Designing a nanobody against a Kocuria rhizophila DUF2190 protein

The target is a DUF2190 family protein from the bacterium Kocuria rhizophila, or possibly one domain of it. The binder is a nanobody, a single antibody domain with three variable loops, CDR1 to CDR3.

Target sequence: MAYQSNPVFEYFNDSDRLTCLAGEDLVGKTFVKLAPSTNPQVPAVVPCAAGDRPFGVAQCDKKKGEKVTVYRRGVVSVTASAALTAGKIATAGANGKAAASTDNTGYGFVLADTANGDDAAVALAL

Starting nanobody: EVQLVESGGGLVQAGGSLRLSCVASGITLKDNLLAWYRQPPGNERDWVATIIRRGTYYADSVKGRFTVSRDNAKNTLYLQMNSLEPEDTATYYCWDFNTQIWGQGTLVTVSS

Predicted starting complex, target first:
Amino acid sequence: MAYQSNPVFEYFNDSDRLTCLAGEDLVGKTFVKLAPSTNPQVPAVVPCAAGDRPFGVAQCDKKKGEKVTVYRRGVVSVTASAALTAGKIATAGANGKAAASTDNTGYGFVLADTANGDDAAVALAL
Amino acid sequence: EVQLVESGGGLVQAGGSLRLSCVASGITLKDNLLAWYRQPPGNERDWVATIIRRGTYYADSVKGRFTVSRDNAKNTLYLQMNSLEPEDTATYYCWDFNTQIWGQGTLVTVSS
Repeated sequence: MAYQSNPVFEYFNDSDRLTCLAGEDLVGKTFVKLAPSTNPQVPAVVPCAAGDRPFGVAQCDKKKGEKVTVYRRGVVSVTASAALTAGKIATAGANGKAAASTDNTGYGFVLADTANGDDAAVALAL
Repeated sequence: EVQLVESGGGLVQAGGSLRLSCVASGITLKDNLLAWYRQPPGNERDWVATIIRRGTYYADSVKGRFTVSRDNAKNTLYLQMNSLEPEDTATYYCWDFNTQIWGQGTLVTVSS
């Protein structure tokens, strides 16, 4: 049995998820983006930088080359890189953490007030 | 063409009730994250309520007084507003997260 580091919390157990390859080391509860895959049958993902369009949220910490579960829909925990307010839109921030949108566009809806560095409840729309 | 059309606003006395409707065309609202926002005169839009597939969420200022719901057969989002206060006076907008489309808004005025 493998222990999972930094695992995502699923708020409703109805999330959509996909198995991907980690193209780089990944941190759980952060946004990841598509990257070129060495296996055309399996998408590869790498960490988002600030402003990147995410493919999903990494389920737990993974090392490059490992398989990773990526959440594509649902309400999941995403580490906040700033204080987030319920009702605001989240985007990918630095290191793939959830940041507040400044233009009402983004990839997650914040469901509860969240302090900087805490896990935000984020409804994904990717 | 995707459109959201709000209706049901009007003038109501404090303590009264209104039900707002938001009818969608060009998209199916089933399972979407849908929200109500409101813009009081001279202020920015504030979040009011959100419905997702398996839950509803409310701003503290409306909790216990407002109820968001949806009717998938009519492709319609609702906001039931009870115990209205003058501070609830605003233009109310529905919003679909996936398309990021706003409706045109419906004005609610609550008199004391």

Numbering runs sequentially along each chain and follows no antibody scheme. The target's site is largely a nonpolar strand surface around I89, F109 and A125, bordered by loop residues such as F12, L111 and the acidic D14. Every structure here is a model, and every verdict on binding is a prediction from the modelled interface, not a measurement. Each variant mutates the current lead, at first the starting nanobody, and is compared with it.

1. What happens with L33Q/Q100S, in CDR1 and CDR3? The variant ranks worse. In the lead, L33 rests on the target's F109, while Q100 lies against the target's T105 and hydrogen-bonds to the backbone of G106. The variant cannot be placed reliably, so its contacts are unknown. A polar amide may suit the aromatic ring poorly, or serine may be too short to reach the backbone.

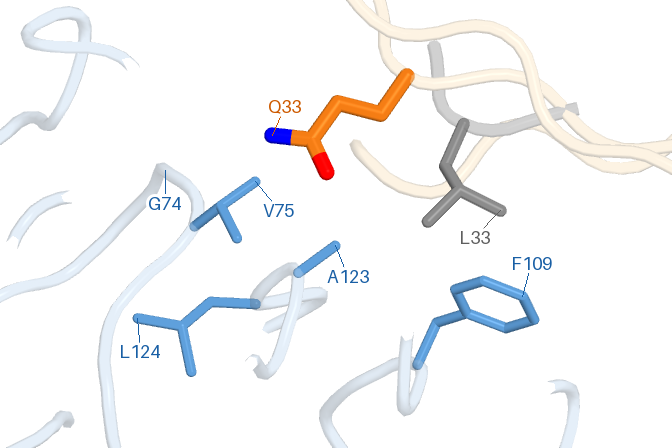
L33Q beside target F109, A123 and L124, with the old side chain gray, the new one orange and target residues blue. Here and below, any dashes link polar atoms that lie close in one sampled model; the text counts only contacts that most of the models share.

2. How about L33F/Y57F, which puts phenylalanine in both CDR1 and CDR2? It comes out behind in the prediction, with no dependable binding mode. L33 had met the target's F109, and Y57 its F12 and L111. Both replacements are hydrophobic, so the added bulk at 33 or the missing hydroxyl at 57 may be responsible.

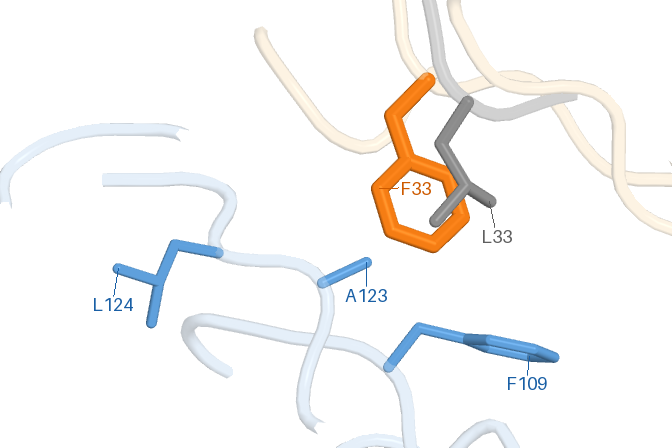
L33F near target F109, A123 and L124.

3. What does F97Q do by itself in CDR3? It is expected to hurt. The lead's F97 spreads across the target's I89, Y107, G108, F109 and A125, and with glutamine the model settles on no clear complex. A flat, nonpolar ring probably covers this patch in a way that a flexible amide cannot.

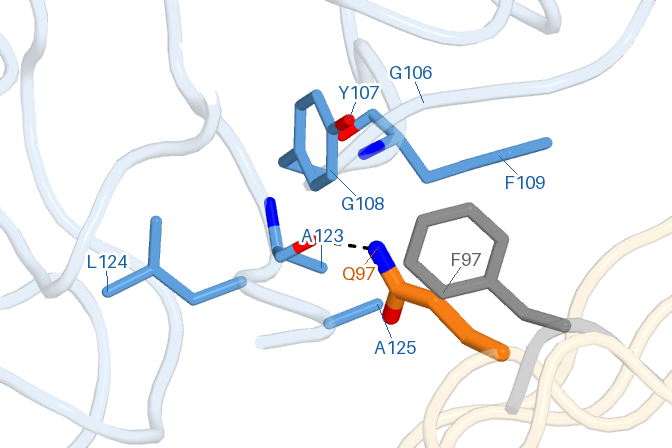
F97Q among target Y107, G108, F109 and A125.

4. And a larger ring there, as part of Y57N/F97W? This ranks worse, and its placement is uncertain. Tryptophan may crowd the patch that F97 covers, but asparagine also removes the ring that lay against the target's F12 and L111, so the blame cannot be assigned.

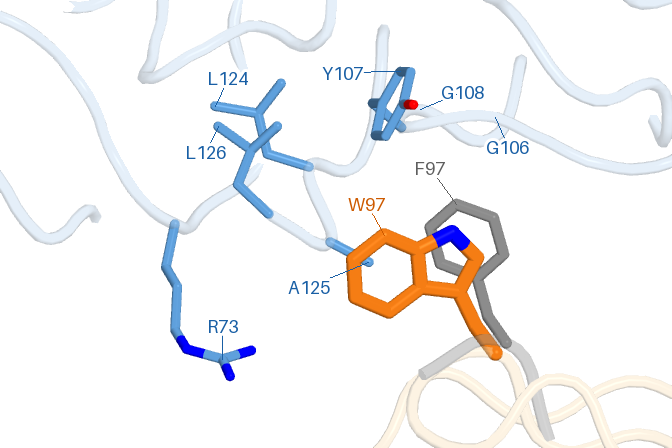
F97W near target Y107, G108 and A125, with the variant laid onto the earlier design's pose.

5. Where does L33I/T50N, in CDR1 and CDR2, leave us? Behind the lead in the prediction, without a trustworthy model of the complex. Both original residues touch the target's F109. Isoleucine branches closer to the backbone than leucine, and asparagine lacks threonine's methyl group; either could disturb the fit around that ring.

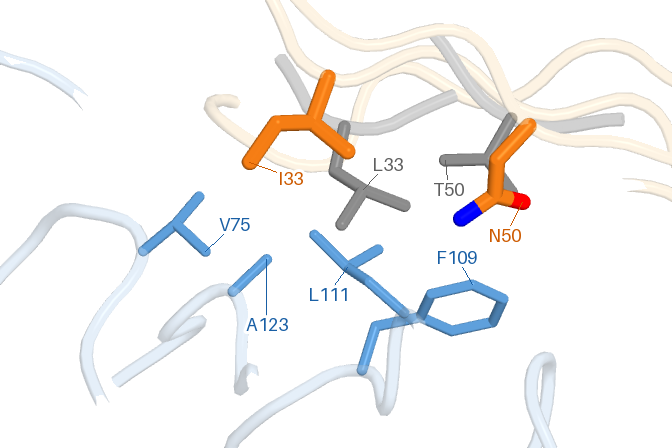
L33I/T50N near target V75, F109, L111 and A123.

6. How does the conservative pair I52V/F97Y fare? It is expected to hurt, and the docking is unresolved. Valine shortens a CDR2 side chain that reached the target's F12. Tyrosine adds a hydroxyl to the ring over the target's I89 and F109, which could be costly if buried without a partner.

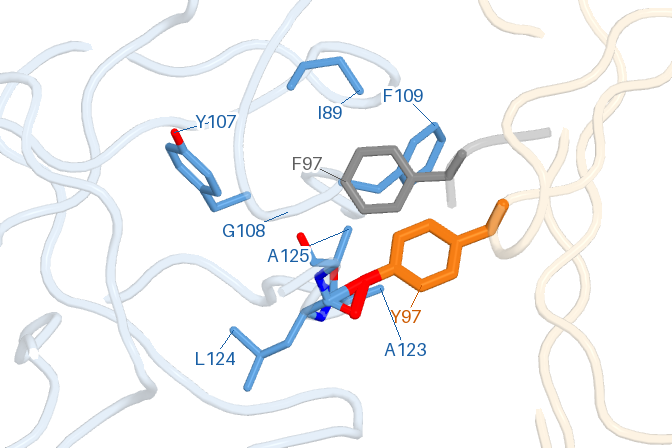
F97Y beside target I89, Y107, F109 and A125.

7. What if that tyrosine comes with a different CDR2 mutation, in R53V/F97Y? The variant ranks worse, again with no reliable geometry. R53 lay against the target's D14 and formed a salt bridge with it, which valine cannot do. That loss is a plausible cost, though inseparable here from the change at 97.

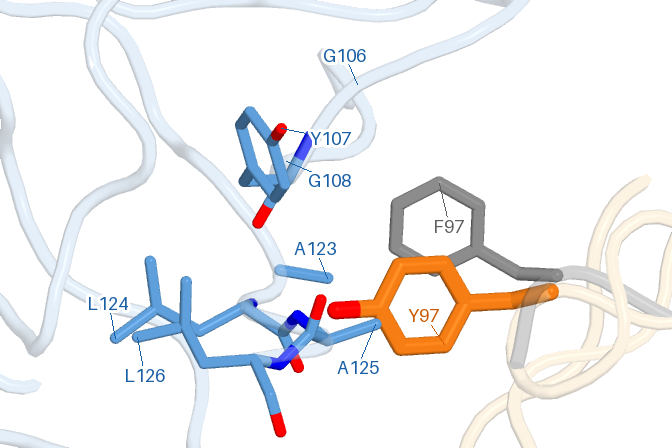
F97Y near target Y107, G108 and A125, with the variant superposed on the earlier design's pose.

8. What does Y57N do alone? It comes out behind in the prediction, and no convincing complex emerges. With just one mutation, the loss belongs to this CDR2 position. Small, polar asparagine is probably a poor substitute for a ring lying against the target's hydrophobic F12 and L111.

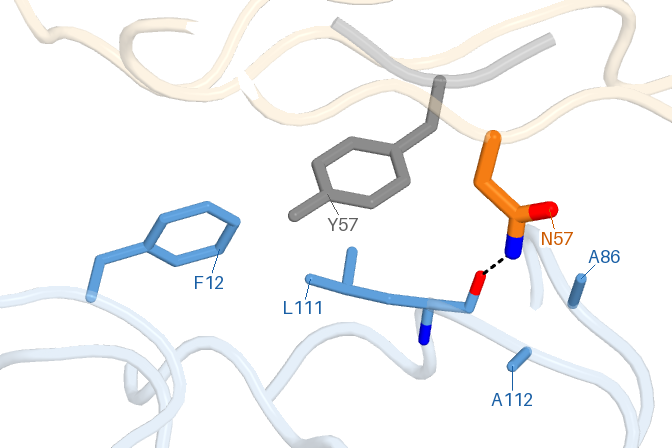
Y57N near target F12, A86 and L111.

9. Next comes T50F/F97Y: how do these two rings compare with the lead? They rank worse, leaving the nanobody's position in doubt. T50 and F97 both touch the target's F109, and enlarging them may overfill the space around it. F97Y is never tested alone, so its share stays unknown.

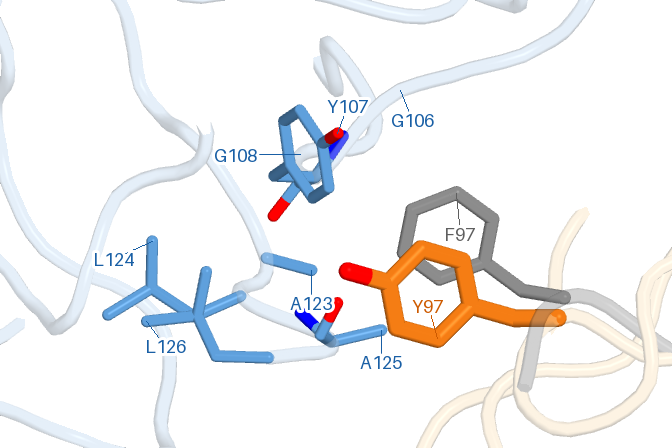
F97Y beside target G106, Y107, G108 and A125, with the variant overlaid on the earlier design's pose.

10. What about R54F/T99H, in CDR2 and CDR3? The variant ranks far better and becomes the current lead. F54 lies against the target's F12 and D14 as arginine did, but without the salt bridge, and neither residue at 99 makes lasting contact. Elsewhere, the binder's L33 moves from the target's F109 to A123, Y37 gains I89 and Y57 gains F109, while I52 leaves F12 and R53 no longer presses against D14. The nanobody may sit better on the nonpolar surface, but neither mutation can claim the credit alone.

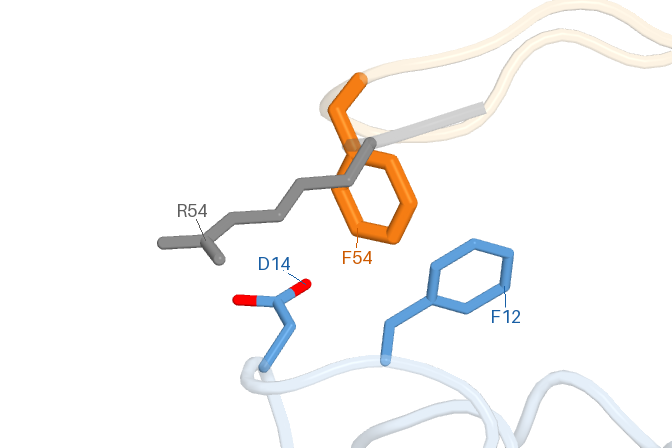
R54F beside target F12 and D14.

11. On this new lead, what is the effect of Y57F/N98I? It is expected to hurt greatly. Y57 touched the target's F109 and L111, and F57 keeps only L111. In CDR3, I98 settles against the target's A125, which asparagine only grazed, but the neighbouring F97 loses I89. The new hydrophobic contact apparently fails to offset a looser fit at the centre.

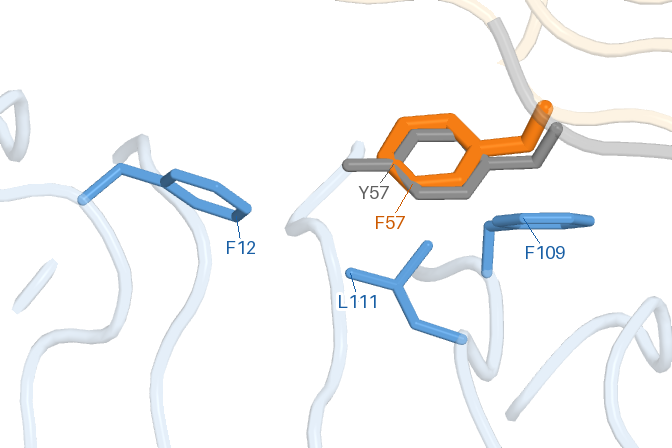
Y57F near target F12, F109 and L111.

12. How do the adjacent CDR2 mutations F54H/G55R perform? They come out ahead in the prediction and are carried forward. H54 gives up phenylalanine's contacts with the target's F12 and D14. Arginine at 55, where glycine had no steady contact, now lies against F12 and forms a salt bridge with D14. The binder's L33 also regains the target's F109, and R53 closes on D14 again. Arginine's long, charged side chain seems suited to a ring next to an acid, although the mutations are not tested apart.

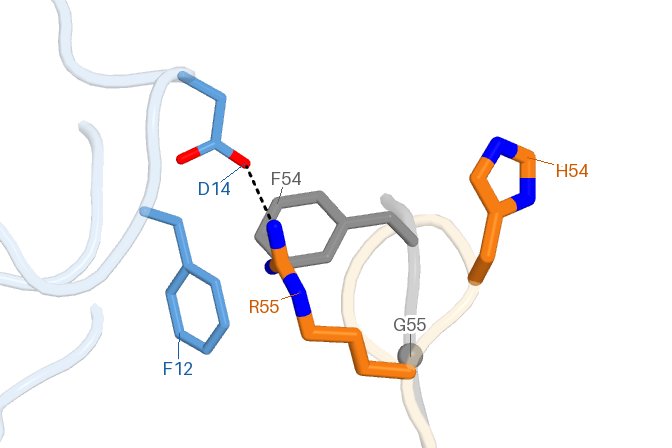
F54H/G55R beside target F12 and D14.

13. What follows from W95S/N98E, both in CDR3? The variant ranks far worse. W95 covered the target's I89 and T105, whereas serine holds on to neither. E98 merely brushes the target's R73 and A125, with no salt bridge. The binder's L33, F97 and Q100 also lose packing against A125, G108 and G106 respectively, suggesting that the tryptophan may support the fit around it.

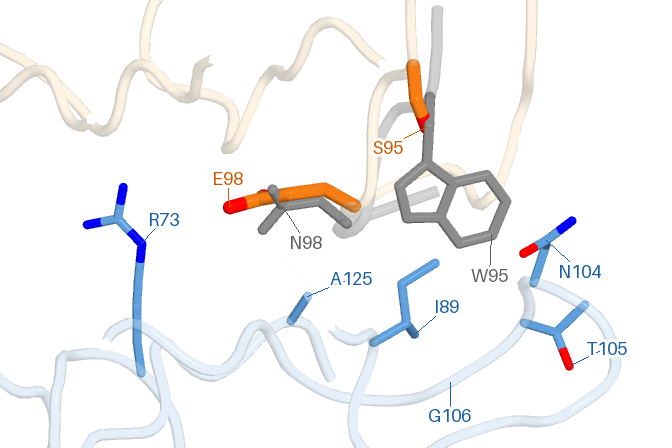
W95S/N98E near target R73, I89, T105 and A125.

14. What does the single CDR2 mutation I52Y do? It is expected to help greatly, and the variant takes over as the current lead. Isoleucine only skimmed the target's F109, L111 and A123. Tyrosine fits against G74, V75 and A123 and hydrogen-bonds to the backbone of G74 and L124. Its ring probably fills underused space while delivering a hydroxyl to polar backbone groups, and here the gain belongs to one mutation.

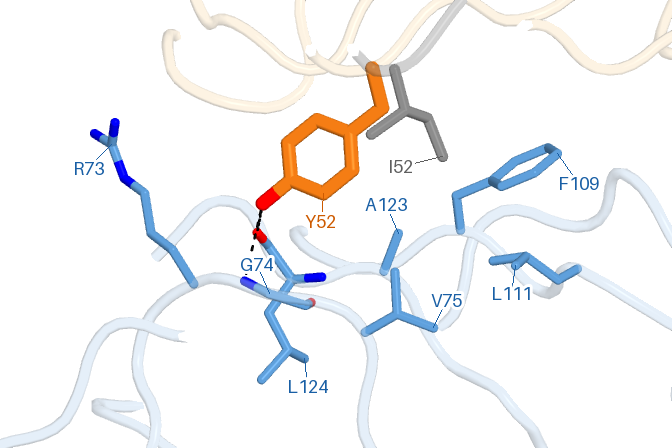
I52Y among target G74, V75, A123 and L124.

15. How does the lead respond to smaller side chains in L33G/F97V? The variant falls far behind in the prediction. L33 touched the target's F109, A123 and A125, and glycine keeps none of them. V97 reaches F109 and A125 but lacks phenylalanine's contacts with I89 and G108. The binder's Y52 gains packing against L124, yet W47 loses F109 and R53 comes near the target's like-charged R73. The hydrophobic centre is probably left underfilled.

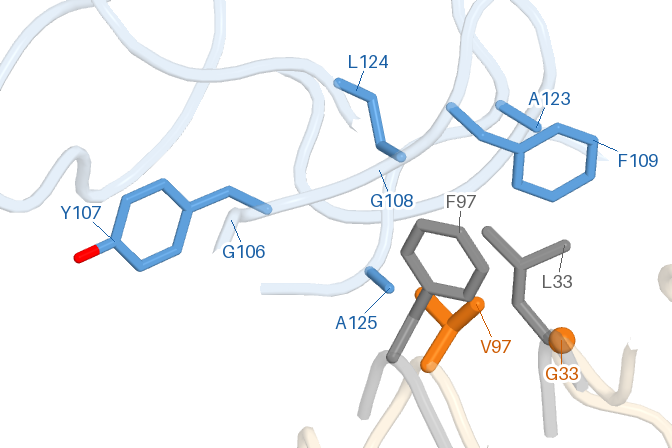
L33G/F97V near target G108, F109, A123 and A125.

16. And the same valine in T50E/F97V? This ranks far worse, and no credible arrangement is found. T50 had touched the target's F109, and F97 its I89, G108 and F109. Glutamate would bring a charge to this nonpolar area, a likely penalty on top of losing the ring.

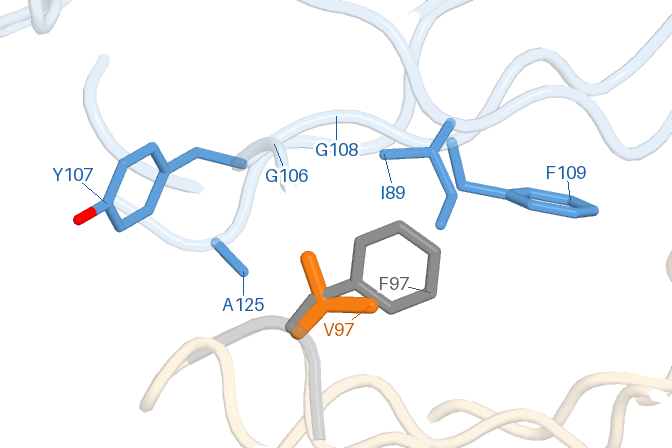
F97V near target I89, G108 and F109, with the variant laid onto the earlier design's pose.

17. What comes of R53H/F97N? The pair is expected to hurt badly. R53 held the target's D14 through packing, a salt bridge and a backbone hydrogen bond; histidine meets F12 instead. N97 only skims F109 and residues A123 to A125 of the target. The nanobody shifts: Y52 loses its bond to the target's G74 and picks up F12 and D14, L33 trades A125 for L111, and Y37 leaves I89. Weakening a charged anchor and a nonpolar one together may be what lets it slide.

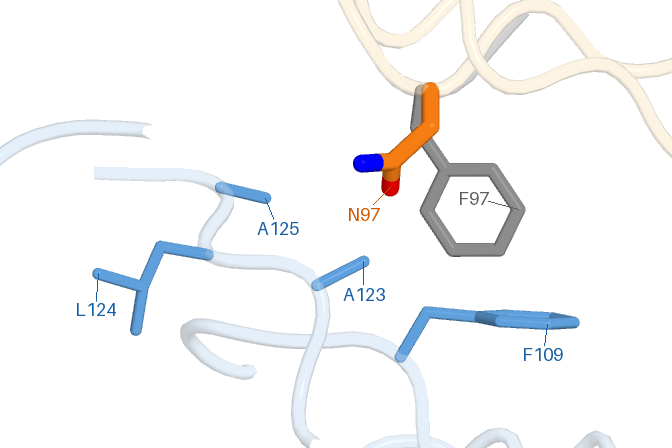
F97N near target F109, A123, L124 and A125, with the old binder laid onto the new pose.

18. What about R53Y/Q100N, which leaves F97 in place? It ranks far worse. Y53 abandons the target's D14 to lie against R73 and hydrogen-bond with it. The shorter N100 just grazes the target's N104, losing glutamine's backbone bond to G106 and its packing with G106 and Y107. The binder's Y57, W95 and F97 gain F12, F109 and A125 respectively, but L33 loses A123 and A125, and Y37 loses I89. The new contacts seem a poor exchange for the polar anchors.

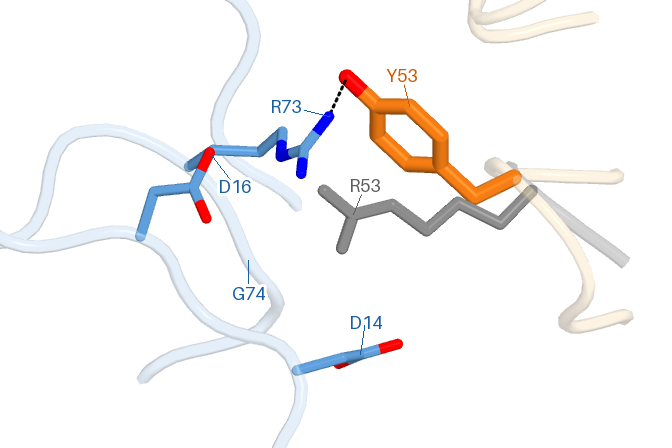
R53Y near target D14, D16, R73 and G74.

19. How does N98W/Q100A in CDR3 compare? It comes out far behind in the prediction. N98 rested on the target's A125, whereas tryptophan lies against R73, and A100 loses glutamine's hold on G106 and Y107. The nanobody moves, with Y52 gaining the target's F12, L33 losing F109 and A125, and Y37 losing I89. The added bulk, the missing hydrogen bond or both could displace it.

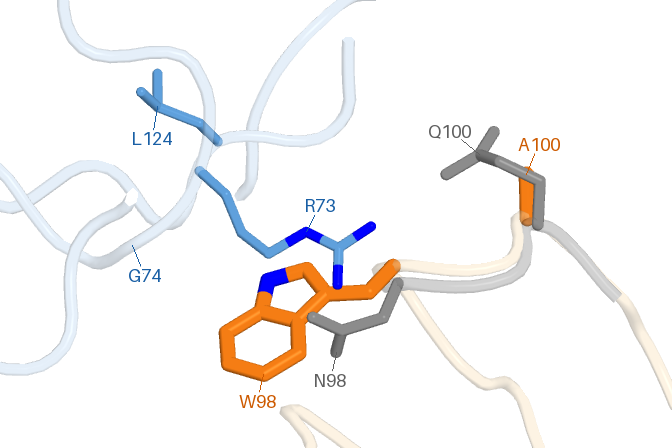
N98W/Q100A near target R73, G74 and L124, with the old binder superposed on the new pose.

The best design overall is variant 14, which differs from the start by I52Y/R54H/G55R/T99H. It ranks far better than the starting nanobody, and its predicted interface is confident.

Final nanobody: EVQLVESGGGLVQAGGSLRLSCVASGITLKDNLLAWYRQPPGNERDWVATIYRHRTYYADSVKGRFTVSRDNAKNTLYLQMNSLEPEDTATYYCWDFNHQIWGQGTLVTVSS

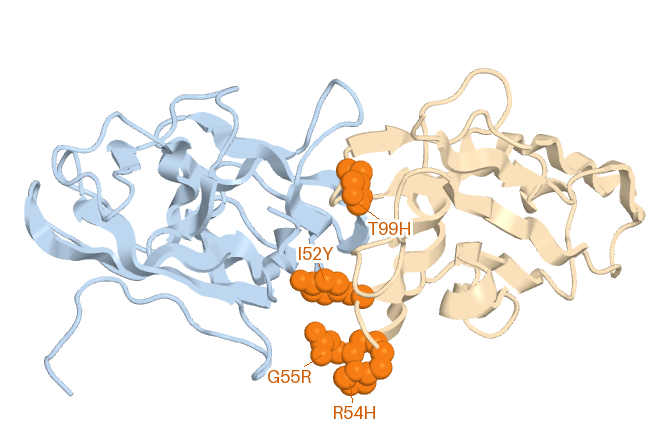
The whole final complex, with the target pale blue, the binder pale orange and side chains that differ from the start as orange spheres.

So what does this target want? The predictions favor a close-fitting hydrophobic centre over its I89, F109, L111 and A123, supplied by the binder's L33, T50, Y57, W95 and F97. The framework joins in, with Y37 and W102 against the target's I89 and W47 against A86, G87 and F109. The clearest single-mutation evidence supports phenylalanine at 97, tyrosine at 57 and, above all, tyrosine at 52, where a ring and a hydroxyl together engage the target around G74 and L124.

At the edges, the predictions favor long polar side chains: arginines at binder positions 53 and 55 for the target's D14, and glutamine at 100 for the backbone of G106. The histidines at 54 and 99 make no steady contact, so their own value is unclear.

The predictions disfavor replacing the central rings with small or polar residues. Variants that alter L33, put bulk or charge at 50, replace N98, remove the arginine at 53 or shorten Q100 also rank worse, though these mutations come in pairs and each warning is less certain. Even a near match such as tyrosine for F97 appears only in variants that fall behind.